# Mutating a minibinder against the thioester hydrolase YbgC

The target is acyl-CoA thioester hydrolase YbgC from Brevibacterium.

Target sequence: MSDEQPKASDFPLVAIEKIRYGDTDRQGHVNNAVYATYFECGRVEIIQSMQDIFAEDDAFVLATITIDYLAEVLWPGEVEIRTRLTKVGNSSIGLEQLLINEGEVRAKATSVMVLTNINTRRSAPLSDEAKDRLRTFM

Starting binder sequence: SRTAADLSAEEQIQLAAAFEAAYEEWLDSDESGSGDPSEGEARAIAREMQQRFPHLGMSEDAHLAIFKDVVDHYRQ

Co-folded model of the target and the binder:
């Protein structure tokens, strides 16, 4: 039998977000669209940690995200976003993330981001230094 | 139908990023090492992007042209 499902401890990056009343729908559940915003907060942690490496006009663009909604999240409280990288390409990174609330995984995401020069609108290669730093988050 | 010139800057950036991701995924399976997708492979990727971005209103050929430009840029 294969290994167990990924554990939160397998995810080196952690972000904590407070659930806002405005995040909820009329039934008291966090709106599904907001889950993407929480996952984005987790990805921003990588970018903030690496601001010294990227050129001013290079930015990561989210190319795709797939979200599996596993359980509801209710206000009030916090969510914990755990992030790890699954691939470091020439100009892209693959990511896996967990959304945790009250000690339980409520959603999972997989995504790809591409380093892009916002003026030329084309991909920018990751430097060797950037790749080395990114690999520490695998 | 619309062409690449009709896209906003944001639409162009998003579409280019999607094609870059698709190209890098294709490269992972490219055993030849050429880095050059066949015409059929490029059209399959373009068709998938057309289906993914139907709101852009662009033809498969317009998507293919953008993909080829992305590949050319990537390969320098």

Every structure here, and every gain, loss or tie in binding, is computed rather than measured.

## Step 1: Arg52Val/Asp69Ala

Q: Is the binder predicted to bind the target better with Arg52Val/Asp69Ala?

A: No, far worse, so the starting sequence remains the working design, on which the next mutations are made. Binder Arg52, in helix 2, only grazes target Ala63 and Thr64, while Asp69, in helix 3, forms a salt bridge with target Arg122. The variant cannot be placed reliably on the target. Losing the charge pair may matter, but neither mutation is tested alone.

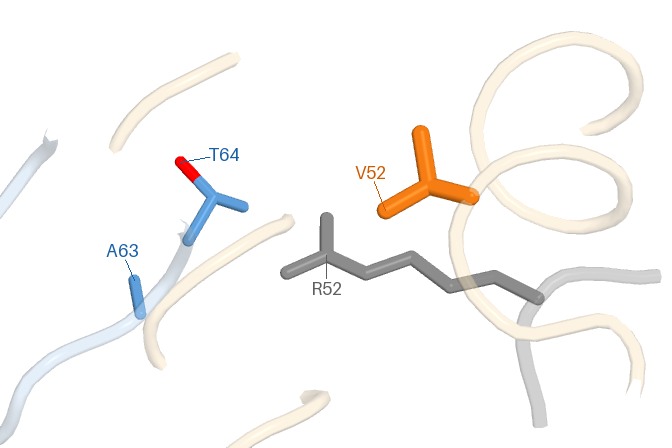
Arg52Val near target Ala63 and Thr64, with the old side chain gray, the new one orange and target residues blue. In every panel, a dashed line is a polar contact in that particular model; the discussion ignores those that don't recur across predictions.

## Step 2: Ile13Tyr

Q: Is the Ile13Tyr variant expected to be a poorer binder than the working design?

A: Yes, a much poorer one, and it is dropped. Binder Ile13, in helix 1, rests against target Thr116 and Arg121. With tyrosine, no dependable binding arrangement emerges, which suggests that the long, polar-tipped ring does not fit a space suited to a compact hydrophobic side chain.

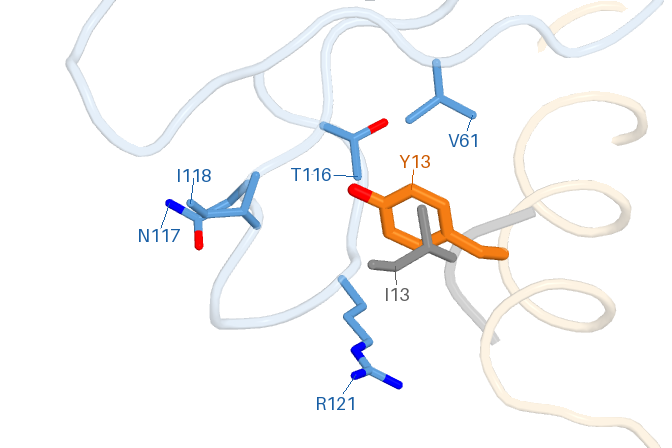
Ile13Tyr among target Val61, Thr116, Ile118 and Arg121.

## Step 3: Ile66Phe/Asp69Glu

Q: True or false: the Ile66Phe/Asp69Glu variant and the working design are predicted to bind about equally?

A: False; the variant is predicted to bind better and becomes the working design. In binder helix 3, Ile66 has no lasting target contact, whereas Phe66 lies against target Arg122. Glu69 keeps the salt bridge to that arginine, though binder Gln12 loses its hydrogen bond to target Arg121. Arginine's flat, charged end suits both aromatic and acidic partners, so either mutation could be responsible.

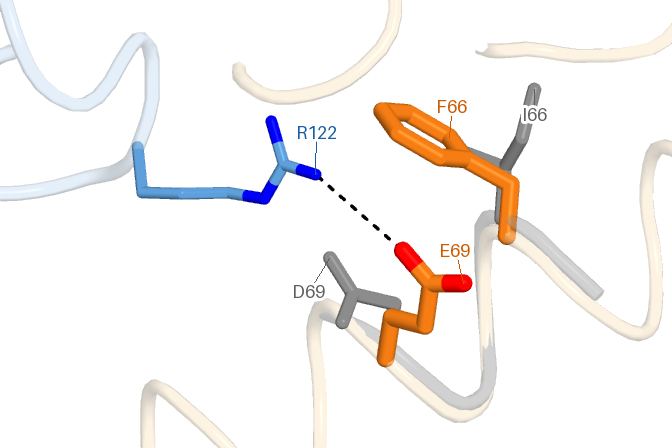
Ile66Phe/Asp69Glu beside target Arg122.

## Step 4: Glu24His/Tyr74Ala

Q: Could you tell me whether Glu24His/Tyr74Ala improves the predicted affinity?

A: No, it drops sharply, and neither mutation is kept. Binder Glu24, in helix 1, hydrogen bonds to target Ser92 and to the backbone of target loop residues Asn90 and Ser91. Binder Tyr74, in helix 3, leans on the same Asn90. The variant has no trustworthy modelled complex, perhaps because two holds on one loop are disturbed together.

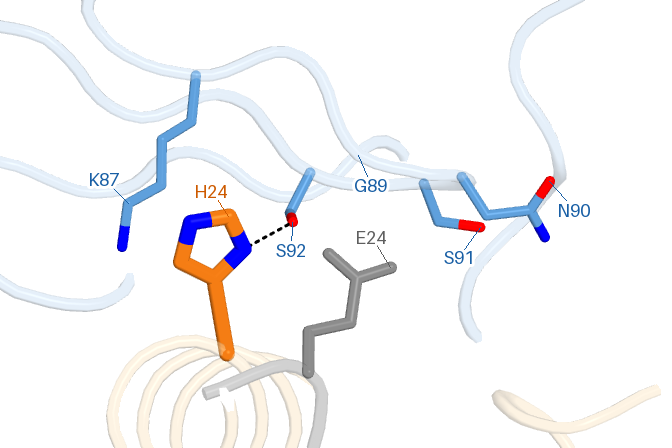
Glu24His by target Lys87, Asn90, Ser91 and Ser92.

## Step 5: Gln14Leu/His73Leu

Q: Does Gln14Leu/His73Leu give better modelled binding?

A: No, far worse, so the working design stands. Binder Gln14, in helix 1, hydrogen bonds to the backbone of target Leu62. Binder His73, in helix 3, does likewise with target Ser123 and also touches target Arg122. Leucine side chains can make neither bond, and the variant's placement becomes uncertain. These target strands plausibly need polar partners, though the two losses cannot be separated here.

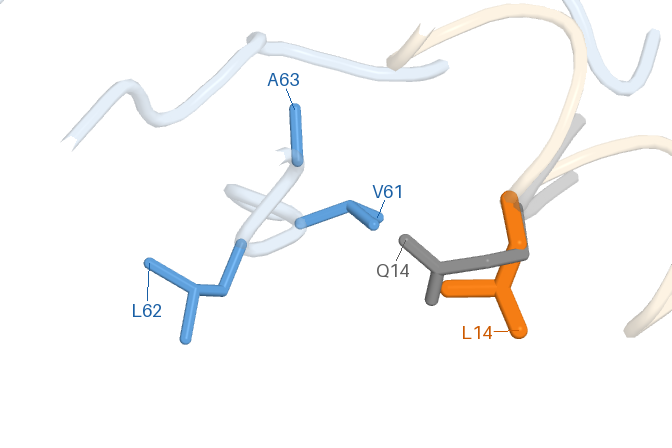
Gln14Leu alongside target Val61, Leu62 and Ala63.

## Step 6: Glu20Val/Phe66Asp/Tyr74Phe

Q: Is the Glu20Val/Phe66Asp/Tyr74Phe variant predicted to be a poorer binder than the working design?

A: No, a better one, and all three mutations carry forward. In binder helix 1, Val20 gives up glutamate's hydrogen bond to target Ser123 but still nestles against that residue and target Val114, a natural hydrophobic partner. Binder Asp66 replaces the ring contact at target Arg122 with a salt bridge, and Phe74 touches target Ser91 as well as Asn90.

Elsewhere, binder Gln12 regains its bond to target Arg121, while Glu24 meets target Gly89 and bonds through its own backbone to target Lys87. This step alone cannot assign the credit.

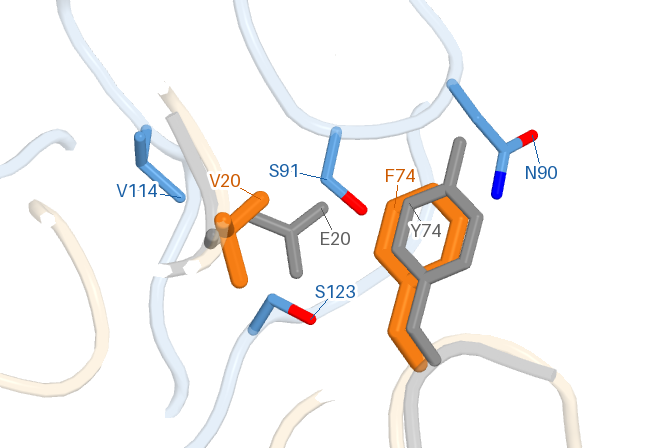
Glu20Val/Tyr74Phe with target Asn90, Ser91, Val114 and Ser123.

## Step 7: Phe74Tyr

Q: Claim: the Phe74Tyr variant and the working design have about equal computed affinity. True or false?

A: True, and Phe74 stays. Either ring sits against target Asn90 and Ser91, so the hydroxyl appears to add little. Binder Glu24 loses its contact with target Gly89 and its bond to the backbone of target Ser92, at no evident cost.

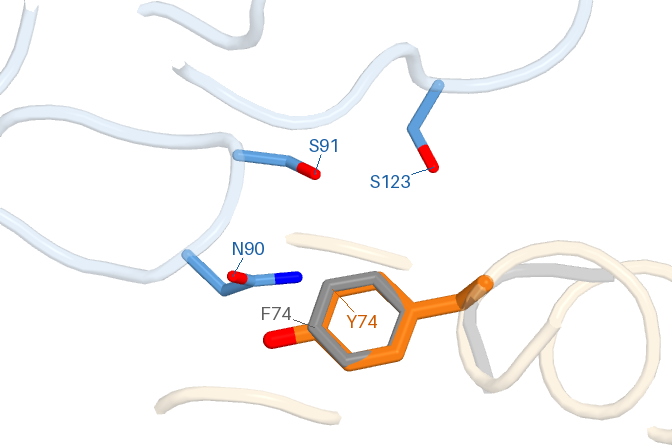
Phe74Tyr near target Asn90, Ser91 and Ser123.

## Step 8: Glu24His/Phe74Leu

Q: Would you tell me whether Glu24His/Phe74Leu raises the expected affinity?

A: No, it falls steeply, and the pair is discarded. Binder Glu24 hydrogen bonds along the target backbone from Asn90 to Ser92, with Phe74 against the same loop. No convincing complex is found for the variant. Histidine probably cannot accept several backbone hydrogen bonds as a carboxylate can, although losing the ring at 74 may contribute.

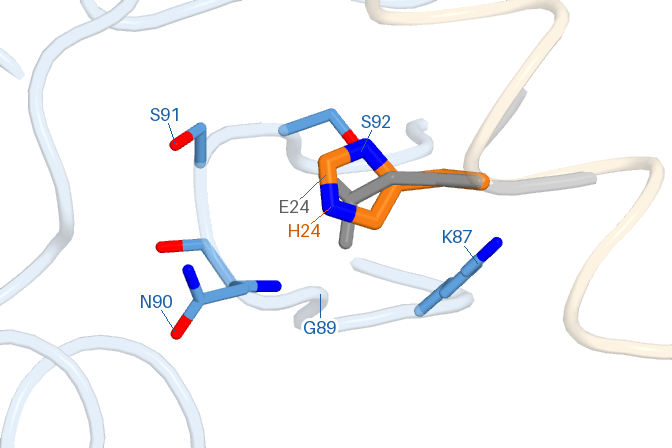
Glu24His, overlaid on the earlier design's pose, by target Lys87 and Gly89 through Ser92.

## Step 9: Ile13Trp/Ala17Gly/Asp28Ser

Q: Is binding predicted to be better with Ile13Trp/Ala17Gly/Asp28Ser?

A: No, far worse, and none is retained. Along binder helix 1, Ile13 contacts target Val61 and Arg121, Ala17 contacts target Val61 and Val114, and Asp28 pairs with target Lys87. The variant finds no reliable position. Tryptophan may crowd the interface, glycine may loosen the helix, and serine lacks the negative charge; their separate shares are unknown.

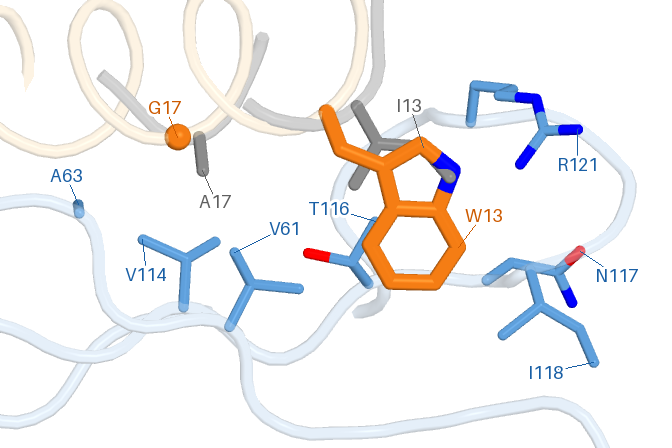
Ile13Trp/Ala17Gly facing target Val61, Val114, Thr116 and Arg121.

## Step 10: Asp66Phe

Q: Is the Asp66Phe variant modelled as a poorer binder than the working design?

A: No, as a better one, and it becomes the working design. Binder position 66 trades its salt bridge with target Arg122 for ring packing. Binder Gln12 loses its bond to target Arg121, and binder Val70 its contact with Arg122. Since binder Glu69 already pairs with Arg122, a ring may offer more than a second acid.

With Phe and Tyr about equal at 74, this result points to Glu20Val as the likely source of the gain in step 6.

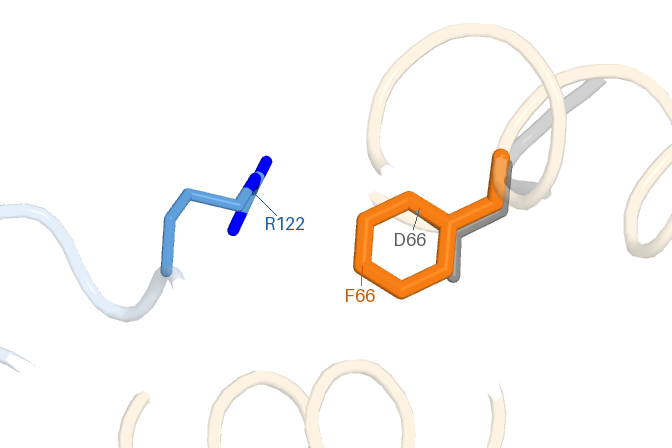
Asp66Phe next to target Arg122.

## Step 11: Ala17Leu

Q: True or false: the Ala17Leu variant is expected to bind about as well as the working design?

A: False; predicted binding is far worse, so Ala17 stays. Its methyl group tucks against target Val61 and Val114, and with leucine the binder has no well-defined placement. Although the patch is hydrophobic, helix 1 probably lies too close to it to admit a larger side chain.

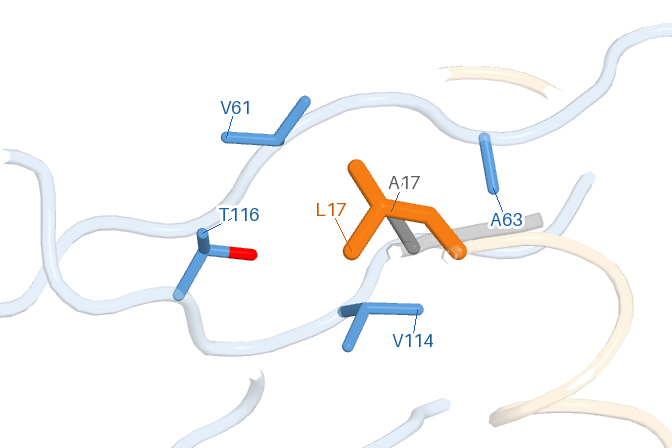
Ala17Leu opposite target Val61, Ala63, Val114 and Thr116.

## Step 12: Asp28Trp

Q: May I ask whether Asp28Trp improves the computed affinity?

A: No, it drops greatly, and Asp28 is kept. Tryptophan lies against target Lys87, replacing aspartate's salt bridge. Binder Glu25 picks up a salt bridge to that lysine, while binder Glu24 loses its backbone bond to it. The new contacts apparently do not compensate, suggesting that the location of the charge pair matters.

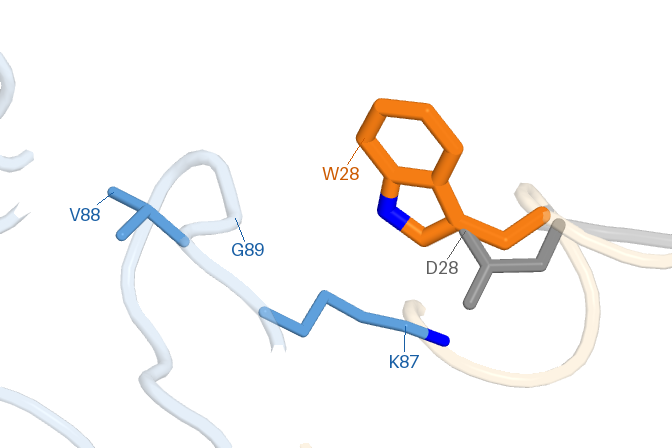
Asp28Trp beside target Lys87, Val88 and Gly89.

## Step 13: Glu24Leu

Q: Is the binder expected to bind better with Glu24Leu?

A: No, far worse, and the working design is unchanged. Leucine's side chain cannot reproduce glutamate's hydrogen bonds to target Asn90, Ser91 and Ser92, and no credible bound arrangement remains. This mutation isolates binder position 24 and, in line with both histidine variants, suggests that the target loop needs the carboxylate.

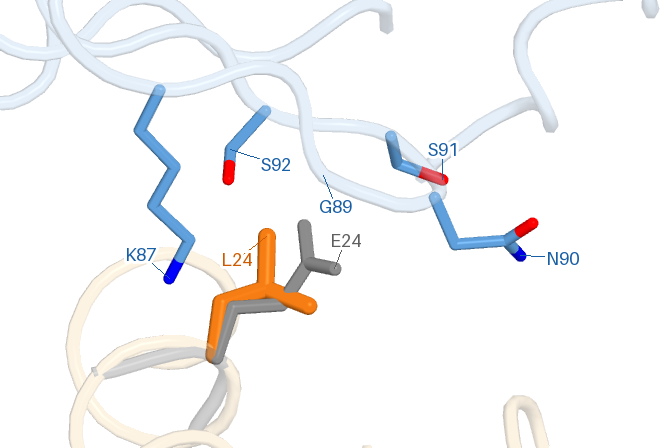
Glu24Leu, superimposed on the earlier design's pose, near target Lys87 and Gly89 through Ser92.

## Step 14: Ala16Trp/Gln51Ala/Phe74Tyr

Q: Is the Ala16Trp/Gln51Ala/Phe74Tyr variant predicted to be a poorer binder than the working design?

A: No, an equivalent one, and it is not adopted. In binder helix 1, Ala16 only brushes target Arg121 and Arg122, whereas Trp16 presses on target Arg122 and Ser123 and hydrogen bonds to the latter. However, binder Val20 loses contact with Ser123, Phe66 loses Arg122, and Tyr74 touches target Asn90 without Ser91. Binder position 51, in helix 2, has no consistent contact either way. The gains and losses may simply cancel.

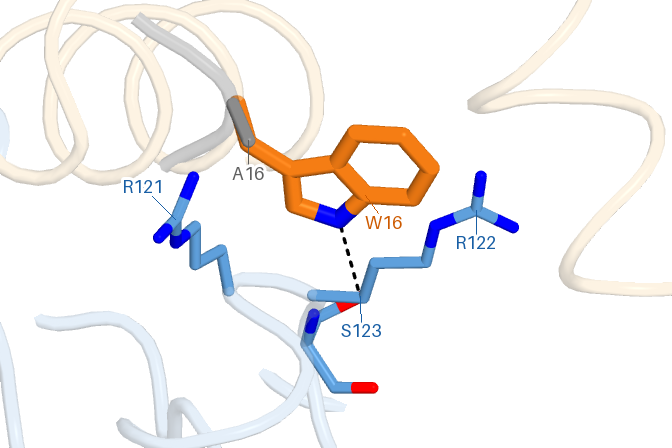
Ala16Trp with target Arg121, Arg122 and Ser123.

## Step 15: His73Phe

Q: Claim: the His73Phe variant and the working design are predicted to bind about equally. True or false?

A: False; the variant's modelled binding is far worse, and His73 remains. Histidine both rests on target Arg122 and hydrogen bonds to the backbone of target Ser123. Phenylalanine offers a ring without polar atoms, and the complex can no longer be modelled with confidence. The hydrogen bond therefore seems important, which also fits the leucine variant in step 5.

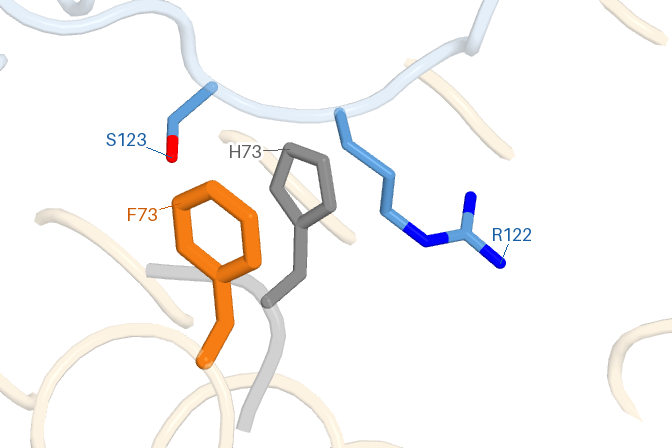
His73Phe, laid over the earlier design's pose, beside target Arg122 and Ser123.

## Step 16: Ala21Glu/Phe74Tyr

Q: Could you say whether Ala21Glu/Phe74Tyr improves the predicted affinity?

A: No, it falls sharply, and both mutations are set aside. Binder Ala21, in helix 1, meets target Val112, and Phe74 meets target Asn90 and Ser91. The variant has no secure placement. Since Phe74Tyr alone is neutral in step 7, Ala21Glu is the likelier cause, pushing a larger, charged group against a hydrophobic residue.

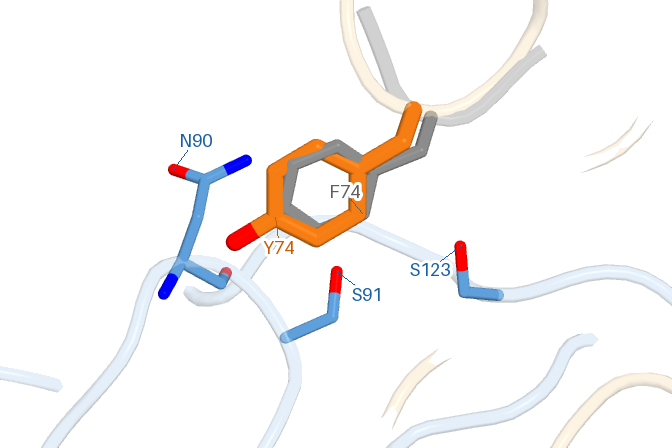
Phe74Tyr, overlaid on the earlier design's pose, with target Asn90, Ser91 and Ser123.

## Step 17: Asp28Val/Phe66Tyr/Glu69Lys

Q: Does Asp28Val/Phe66Tyr/Glu69Lys give better computed binding?

A: No, far worse, and the working design holds. Binder Asp28 and Glu69 form salt bridges with target Lys87 and Arg122 respectively, and Phe66 lies on that arginine. The variant yields no reliable complex. Valine removes one charge pair and lysine may turn the other into repulsion, while the effect of tyrosine cannot be separated out.

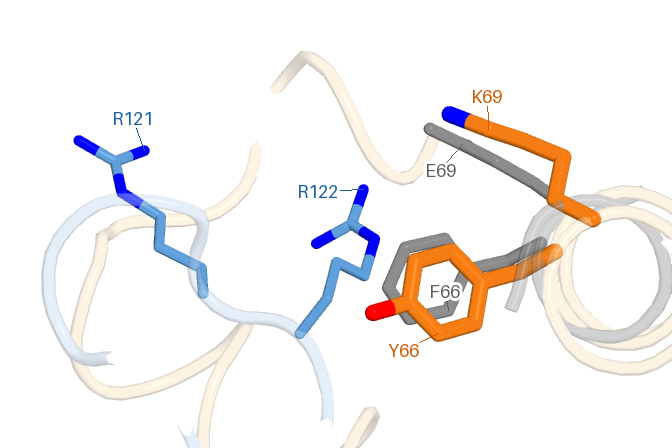
Phe66Tyr/Glu69Lys, superimposed on the earlier design's pose, near target Arg121 and Arg122.

## The final design: Glu20Val/Ile66Phe/Asp69Glu/Tyr74Phe

The best design overall is the one from step 10. It is predicted to bind far better than the start, with a confidently modelled interface.

Final binder sequence: SRTAADLSAEEQIQLAAAFVAAYEEWLDSDESGSGDPSEGEARAIAREMQQRFPHLGMSEDAHLAFFKEVVDHFRQ

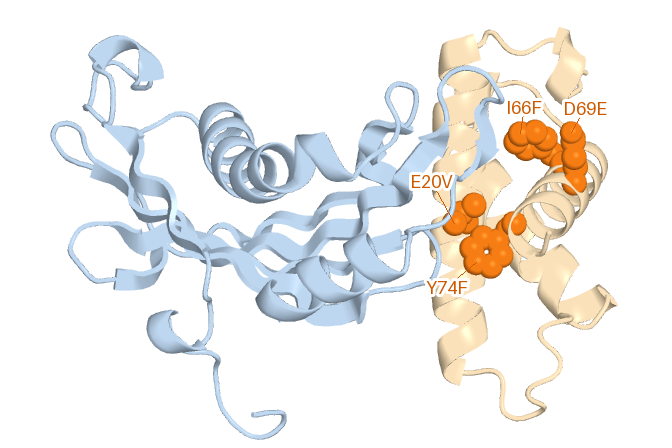
The whole final complex, with the target pale blue, the binder pale orange and side chains that differ from the start as orange spheres.

## What this target wants from a binder

Along binder helix 1, the predictions favor compact hydrophobic side chains facing target Val61, Val112 and Val114: isoleucine at 13, alanine at 17 and 21, and probably valine at 20.

They also favor polar partners for the target's backbone. The clearest are binder Glu24, facing target Asn90 through Ser92, and binder His73, facing target Ser123. Binder Gln14 and Arg52 bond to the backbone of target Leu62 and Ala63 in the final model, though neither is tested alone.

Target Lys87 and Arg122 are best served by acids at binder positions 28 and 69, with phenylalanine at 66 as a further partner for the arginine. At binder position 74, either phenylalanine or tyrosine suits the target loop.

The predictions argue against bulk at binder positions 13 and 17, nonpolar replacements at 24 and 73, loss of the acid at 28, and probably loss of the acid at 69 or a large charged residue at 21.